Mutating a nanobody against a bacterial DUF4160 domain-containing protein

The target is a DUF4160 domain-containing protein from bacteria: MIDIHPNYVAKTLTGFCVVYFKNRRHAPDVPPHYHITIPVNDDSSLLLGYITDEIENRLWYYRKANKEDAITSLVRVDKNILPFLKHESIIECNQALLVSKQEFDKIVDPKVKLDIKMRDIPKELKEKIIEAIKKSPVVKPFIKKLIKDL

The starting binder is a nanobody (VHH): QVQLQESGGGLVQPGGSLRLSCAASGFTFSDYYMSWVRQAPGEGREWVSYINPDGSETYYADSVKGRFTIARDNVKNTLYLLMDSLKSDDTAVYYCARSLDPIYILDEGNFDVVWGQGTQVTVSS

Predicted complex (target, then binder):
């Protein structure tokens, strides 16, 4: 199987998907994560929210930053919702990364094969993610504008 | 006012060395992770290294391991990057950054990160 260029993969992400990759925007030794990908800007860009099972670390972060009201925008998921998960996890909706689909290769580290795990997440989860972004006290208004037409 | 000011950049030949500094003020320096991030012309920002609050743990991008050393002086409130065996691929603007959690400082909605203005490093034969 020949690996497909990440930018061509991004063009196929036309719904809310789950994609596994090592994120170059994360710190040097961070392992690969599942990411929720949200097409925005007339399908030309993606908003990315990573999925982590290190829930207590994220809670500590918001408490330490005196932003405890952002915790309600961490969307909890488990294997009943996303079957490939091993542990209860959260989707980080407060810190979405915006990237053009034409520049997706700049955030995907080629050391780990890019893997599409799901192409259409359950509708209930999609609605929870949209609501979490909209209600977040720390998401910038321009990000909220991108999702309000969804 | 929270400030970070980088210095020590310049023009150097391949194989050369530089020491970058980042002077911090306006916050409790020892409470935060400190990071170096670089941006080459026409490229996105790239992690270089980060160091934990007390300086006991350091992390490096594969492209710089063995050549660069991050250090901090919590008495002088200064972050350092010692750069050895420089290559043309190291040419970039180097930024220091303060964060509570270094993993996500390049994410768009990150609200706790403070960036310096950057210092230019040019490695040219």
């Amino acid at each position: 199987m020949i690996d497909i260029h990440p930018n061509y993969v991004a063009k196929t992400l036309t719904g809310f998907c789950v994609v596994y990759f090592k994120n170059r925007r994360h710190a040097p030794d961070v392992p690969p994560h599942y990411h929720i990908t949200i097409p925005v800007n007339d399908d030309s860009s993606l908003l990315l929210g990573y999925i982590t099972d290190e829930i207590e670390n994220r809670l500590w972060y918001y408490r330490k930053a005196n932003k405890e009201d952002a915790i309600t925008s961490l969307v909890r998921v488990d294997k009943n919702i996303l079957p490939f998960l091993k542990h209860e996890s959260i989707i980080e909706c407060n810190q979405a990364l915006l990237v053009s689909k034409q520049e997706f290769d700049k955030i995907v580290d080629p050391k780990v094969k890019l893997d599409i795990k799901m192409r259409d997440i359950p509708k209930e989860l999609k609605e929870k993610i949209i609501e979490a972004i909209k209600k977040s006290p720390v998401v910038k208004p321009f990000i909220k504008k991108l999702i309000k037409d969804l | 006012q929270v400030q970070l000011q980088e210095s020590g950049g310049g023009l150097v030949q391949p194989g050369g060395s530089l020491r970058l500094s980042c002077a911090a003020s306006g916050f409790t320096f020892s409470d935060y992770y400190m990071s170096w991030v670089r941006q080459a012309p026409g490229e996105g920002r790239e992690w270089v290294s980060y160091i934990n609050p007390d300086g006991s743990e350091t992390y490096y991008a594969d492209s710089v391991k063995g050549r660069f050393t991050i250090a901090r002086d919590n008495v002088k409130n200064t972050l350092y990057l010692l750069m050895d065996s420089l290559k043309s691929d190291d040419t970039a603007v180097y930024y220091c950054a303060r964060s509570l959690d270094p993993i996500y400082i390049l994410d768009e909605g990150n609200f706790d990160v403070v960036w310096g203005q950057g210092t230019q490093v040019t490695v040219s034969s």

Residues are numbered sequentially along each chain, not by an antibody scheme. The site on the target includes a loop from Arg25 to Val30, a helical face bearing Arg58, Tyr61, Tyr62, Lys64 and Ala65, the strand residue Tyr50, and stretches around Gln95 and Val138. The nanobody meets it mainly through its third complementarity-determining loop, CDR3, with help from CDR2 and the framework.

All structures and effects described here come from computation, not from experiment. Each round mutates the best design so far, called the reference, and is compared with it.

What does p.Pro102Ile + p.Tyr104Phe do in CDR3? Binder Pro102 only grazes target Ala27, while Tyr104 lies against target His26, Tyr50 and Arg58. The variant is expected to bind about as well as the reference, which stays. Ile102 rests on target Ala27, Phe104 trades target His26 for Glu92 and Gln95, and binder Ile103 reaches target Tyr50. These gains and losses may cancel.

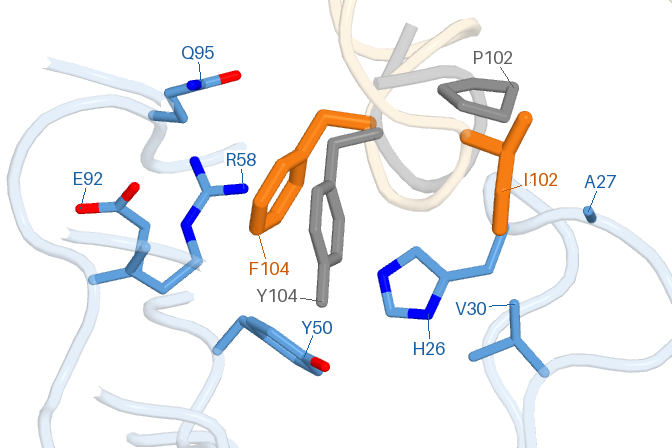
Close-up of p.Pro102Ile + p.Tyr104Phe, with old side chains in gray, new ones in orange, and target residues including His26, Ala27 and Tyr50 in blue. The close-ups each come from a single predicted structure, whose polar contacts are dashed; only those that persist from model to model count as bonds in the text.

How does p.Tyr104Met + p.Asp112Tyr fare? It replaces the ring beside target His26, Tyr50 and Arg58, along with a CDR3 aspartate that hydrogen-bonds to target Tyr61. A far weaker binder is expected. The variant cannot be placed reliably on the target, so its contacts are unknown; losing the ring or crowding Tyr61 could be responsible.

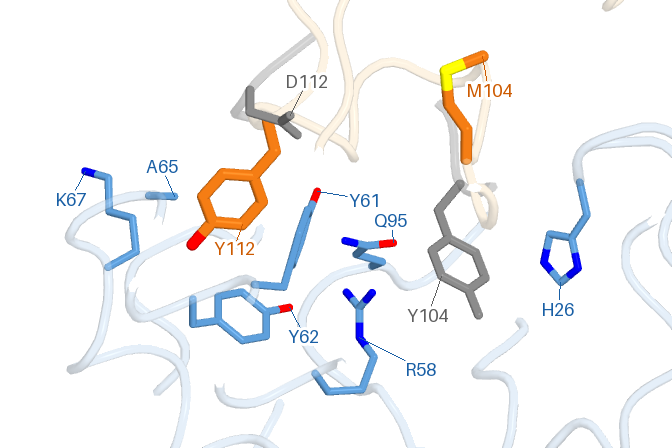
The mutations p.Tyr104Met + p.Asp112Tyr are shown with target His26, Arg58 and Tyr61.

What about p.Leu100Tyr + p.Asp112Met? Leu100, also in CDR3, sits against target Tyr61, Lys64 and Ala65, and binder Asp112 bonds to the same Tyr61. This design is expected to be a much weaker binder. No dependable model of the complex emerges, but changing two neighbours of Tyr61 at once plausibly spoils the fit to the helical face.

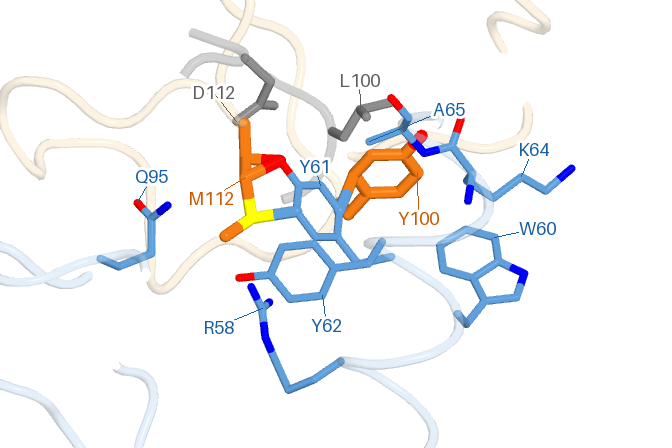
Target Tyr61, Lys64 and Ala65 appear around p.Leu100Tyr + p.Asp112Met.

What follows from p.Asp101Trp? This CDR3 aspartate forms a salt bridge with target Arg58 and touches target Tyr61. Predicted binding is essentially unchanged, and the mutation is not kept. Trp101 gives up the salt bridge but stays against Tyr61, where its broad ring may make up for the lost charge pair.

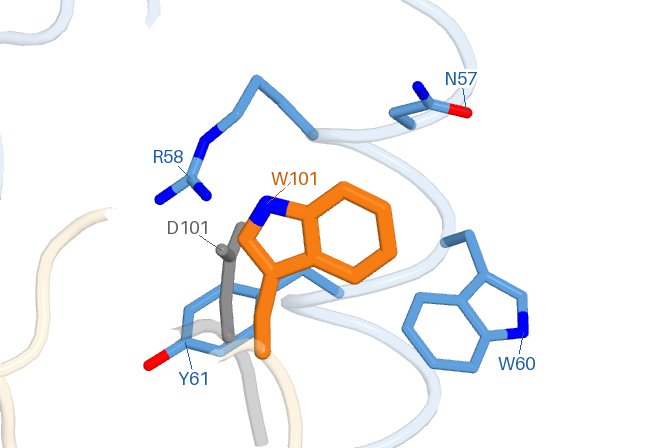
A view of p.Asp101Trp includes target Arg58, Trp60 and Tyr61.

What if two binder residues trade places, as in p.Leu100Tyr + p.Tyr104Leu? Leu100 contacts target Tyr61, Lys64 and Ala65, and Tyr104 contacts target His26, Tyr50 and Arg58. The expectation is a far weaker binder. Its position on the target is uncertain. Both variants containing Tyr100 do badly, hinting at limited room there, but neither isolates that mutation.

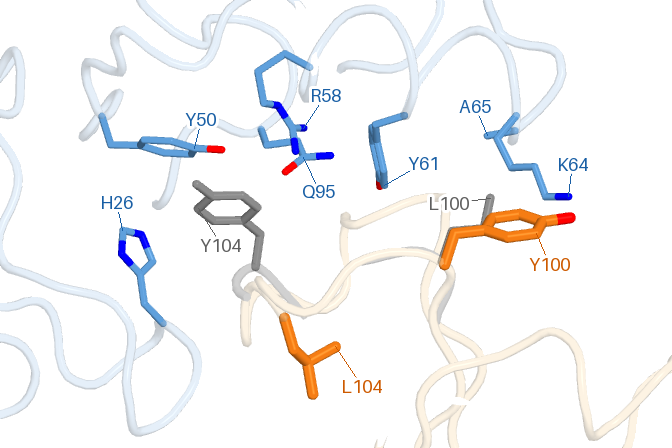
The pair p.Leu100Tyr + p.Tyr104Leu is drawn with target His26, Tyr50, Tyr61 and Lys64.

What is the effect of p.Phe111Ser? In CDR3, Phe111 nestles among target Tyr61, Tyr62, Ala65, Lys67 and Val138. The serine variant is expected to be a weaker binder. Its contacts cannot be modelled with confidence, though a small polar side chain probably leaves this largely hydrophobic patch uncovered.

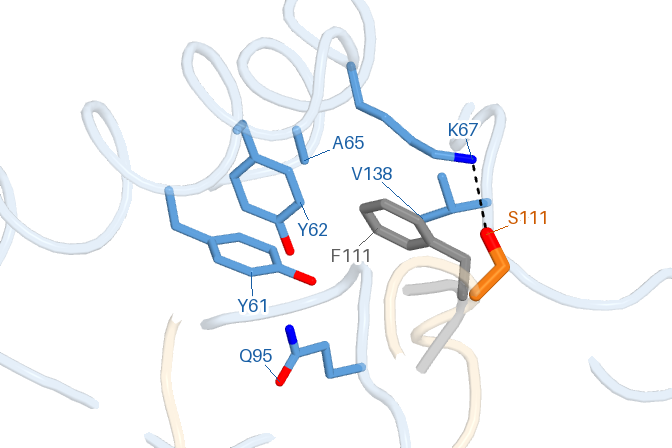
Target Tyr61, Tyr62 and Val138 frame p.Phe111Ser.

How does the design respond to p.Leu100Lys + p.Ile103Met? Binder Leu100 leans on target Tyr61, Lys64 and Ala65, while Ile103 in CDR3 touches target His26 and Val30 and shares a backbone hydrogen bond with target Ala27. Weaker binding is expected. No trustworthy arrangement is found; repulsion between the new lysine and target Lys64 is one possibility, but the methionine may also contribute.

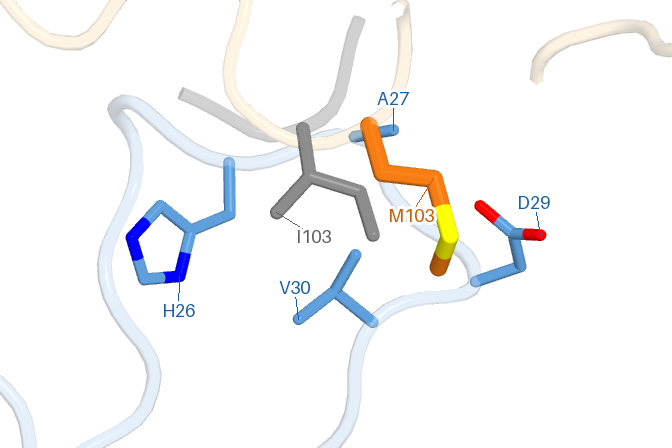
The p.Ile103Met mutation is shown beside target His26, Ala27 and Val30.

What comes of p.Asp101Tyr + p.Tyr104Phe? Binder Asp101 pairs with target Arg58 and touches Tyr61, and binder Tyr104 meets target His26, Tyr50 and Arg58. The result is expected to be a far weaker binder. There are no reliable contacts to explain it. Since Trp101 and Phe104 are each tolerated in earlier variants, the cause may be tyrosine specifically at 101, or the combination.

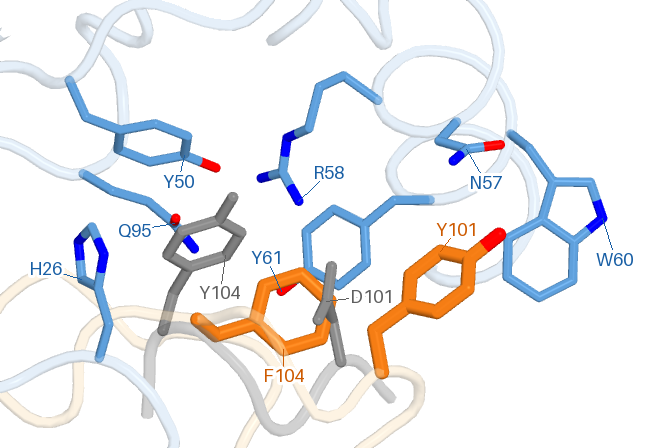
Target Tyr50, Arg58 and Tyr61 accompany p.Asp101Tyr + p.Tyr104Phe.

What does an added hydroxyl do in p.Phe111Tyr? The binder's original ring touches target Tyr61, Tyr62, Ala65, Lys67 and Val138. A weaker binder is expected, so the starting design remains the reference. Tyr111 loses Tyr61 and keeps the others. Together with the serine result, this suggests that the patch prefers a wholly nonpolar ring.

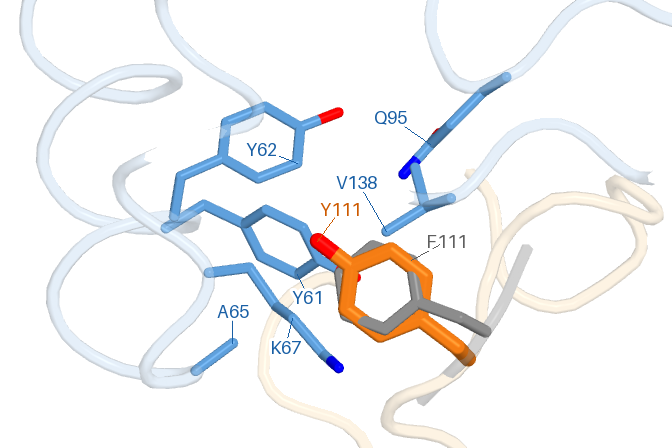
A close-up places p.Phe111Tyr among target Tyr61, Tyr62, Lys67 and Val138.

What happens with p.Pro102Arg + p.Gly109Asn? Both CDR3 residues make only glancing contact, Pro102 with target Ala27 and Gly109 with target Asn94, Gln95, Ala96 and Val138. The variant is expected to be a stronger binder and becomes the reference. Arg102 lies along target Ala27, Asp29 and Val30 and forms a salt bridge with Asp29, while Asn109 reaches target Phe142. Binder Ile103 gains target Tyr50, and binder Tyr104 loses target Arg58. Filling two underused positions probably helps, although neither mutation can be credited alone.

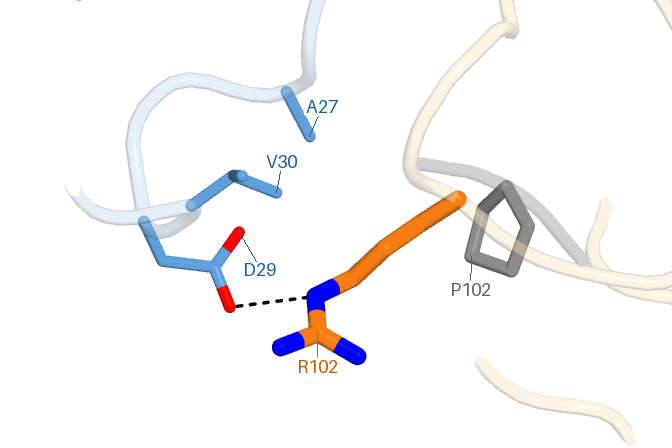
The p.Pro102Arg mutation appears with target Ala27, Asp29 and Val30.

Does lengthening an amide with p.Asn110Gln matter? Asn110 in CDR3 hydrogen-bonds to target Tyr61. The design is expected to be neither a stronger nor a weaker binder, and the reference stands. Gln110 bonds to and rests against target Gln95 instead, while binder Leu106 stops packing against target Arg25. One polar contact seems to substitute for another.

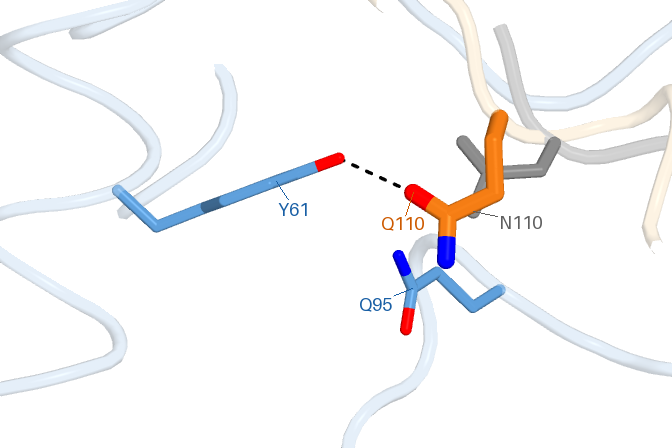
Target Tyr61 and Gln95 are drawn beside p.Asn110Gln.

How does p.Tyr104Arg turn out? In this reference, binder Tyr104 touches target His26, Tyr50 and Gln95. The arginine version is expected to be a weaker binder. It keeps those partners and adds hydrogen bonds to the side chain and backbone of Gln95, so the contacts do not explain the result. Perhaps a charge is costly to shield from water here.

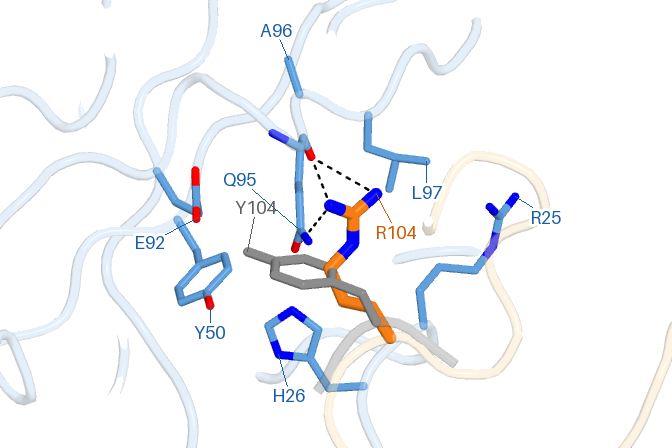
A view of p.Tyr104Arg shows target His26, Tyr50 and Gln95.

What does trimming a side chain with p.Ile103Val do? Binder Ile103 now rests on target His26, Val30 and Tyr50. Comparable binding is expected, and isoleucine stays. Val103 loses Val30, keeps the other partners and forms a backbone-to-backbone hydrogen bond with His26, which may offset its smaller surface.

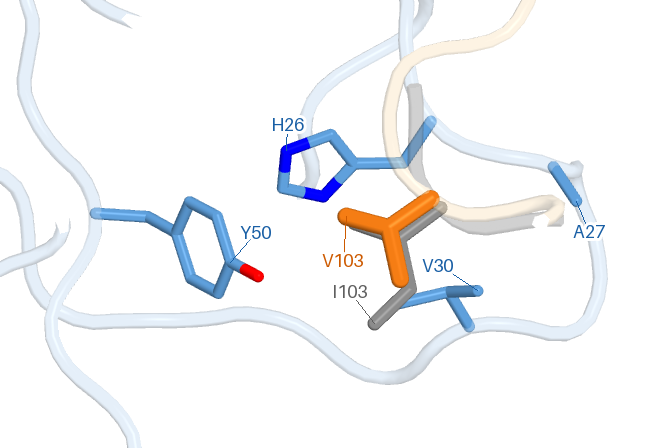
Target His26, Val30 and Tyr50 surround p.Ile103Val.

What about removing a charge with p.Asp107Asn? Asp107 in CDR3 just brushes target Arg25, Gln95, Ala96 and Leu97. A stronger binder is expected, and the mutation is carried forward. Asn107 hydrogen-bonds to the backbone of Gln95 and settles against Leu97. The likely reason is that an amide can donate a hydrogen bond to a backbone carbonyl, which a carboxylate cannot.

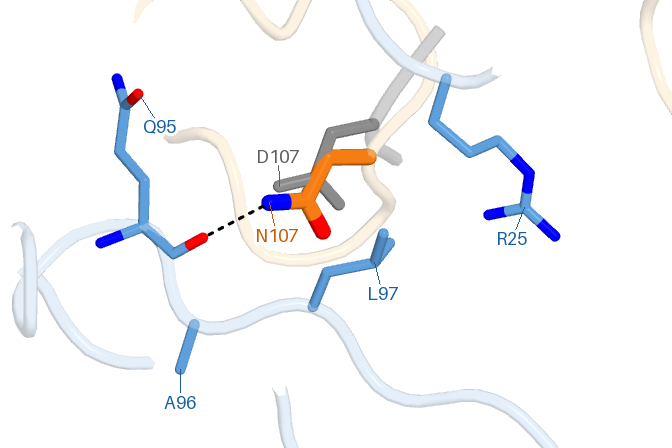
The p.Asp107Asn mutation is drawn with target Arg25, Gln95, Ala96 and Leu97.

What does p.Tyr104Phe do by itself in this reference? Binder Tyr104 here contacts target Arg25, His26, Tyr50, Gln95 and Leu97. This variant is expected to be a stronger binder and takes over as the reference. Phe104 sits against target Tyr50, Arg58, Glu92 and Gln95. Binder Asn107 and Asn110 gain hydrogen bonds to Gln95, and the Asn110 backbone bonds to target Lys140, though binder Arg102 loses target Val30 and binder Ile103 loses target Tyr50. Dropping the hydroxyl may let the loop settle around Gln95. Earlier pairings containing this mutation bring no gain, so its value may depend on its neighbours.

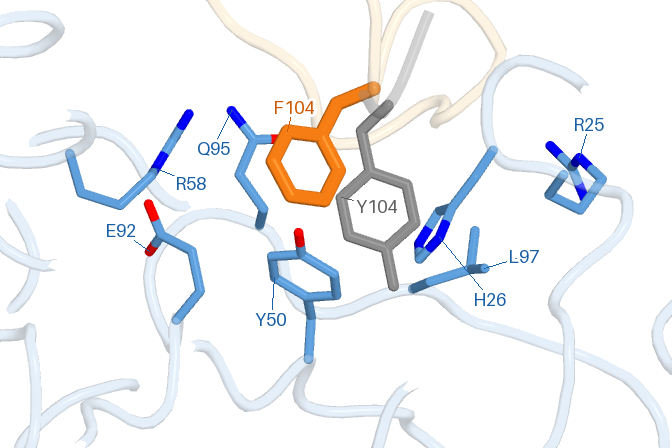
Target Tyr50, Arg58, Glu92 and Gln95 appear around p.Tyr104Phe.

How does p.Phe104Lys + p.Phe111Trp compare? Binder Phe104 touches target Tyr50, Arg58, Glu92 and Gln95, and Phe111 touches target Tyr61, Tyr62, Ala65, Lys67 and Val138. The pair is expected to make a far weaker binder and is discarded. Trp111 keeps the same partners, but Lys104 moves to target Val30 and makes a backbone hydrogen bond with target Ala27. Binder Ile105 shifts onto target His26 and Tyr50, and binder Leu106 pairs backbones with target Arg25. The salt bridges from binder Asp31 to target Lys64 and from binder Asp101 to target Arg58 disappear. CDR3 appears to slip out of register, and either mutation could contribute.

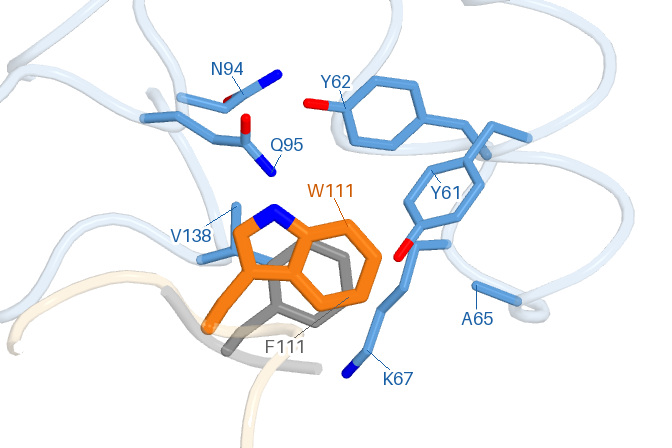
A close-up shows p.Phe111Trp with target Tyr61, Tyr62, Lys67 and Val138.

The best design overall carries p.Pro102Arg + p.Tyr104Phe + p.Asp107Asn + p.Gly109Asn: QVQLQESGGGLVQPGGSLRLSCAASGFTFSDYYMSWVRQAPGEGREWVSYINPDGSETYYADSVKGRFTIARDNVKNTLYLLMDSLKSDDTAVYYCARSLDRIFILNENNFDVVWGQGTQVTVSS

It is expected to be a far stronger binder than the starting nanobody, and its interface is modelled with moderate confidence.

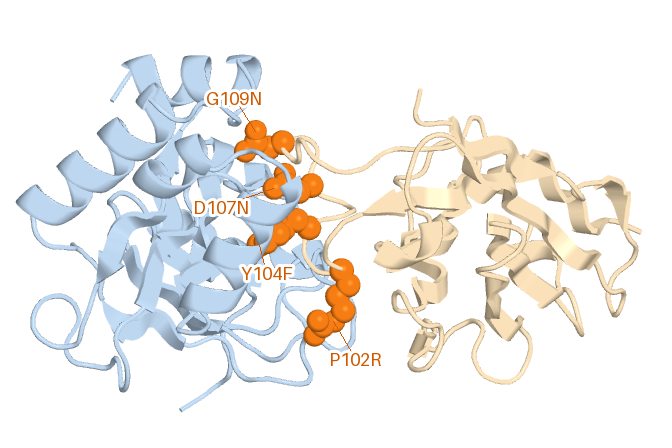
The whole final complex shows the target in pale blue, the binder in pale orange, and side chains that differ from the start as orange spheres.

Against this target, the predictions favor a CDR3 that combines nonpolar anchors with well-placed polar groups. The anchors are binder Phe111 and Leu100 on the target's helical face around Tyr61, and binder Phe104 against target Tyr50 and Arg58; isoleucine or valine serves at 103, beside target His26. Arginine at binder 102 pairs with target Asp29, and asparagines at 107 and 109 bond to the target backbone from Asn94 to Ala96, although Arg102 and Asn109 are only introduced together. Outside CDR3, binder Trp47, Tyr50 and Tyr59 cover target Ala27 to Asp29, while binder Asp31 and Asp62 pair with target Lys64 and Lys111.

The predictions tolerate tryptophan at binder 101 and glutamine at 110 without rewarding them. They disfavor serine or tyrosine at 111 and arginine at 104. Other nonaromatic residues at 104, tyrosine at 101, methionine at 103, tryptophan at 111 and replacements of Leu100 or Asp112 also call for caution, though the evidence against them comes only from paired mutations.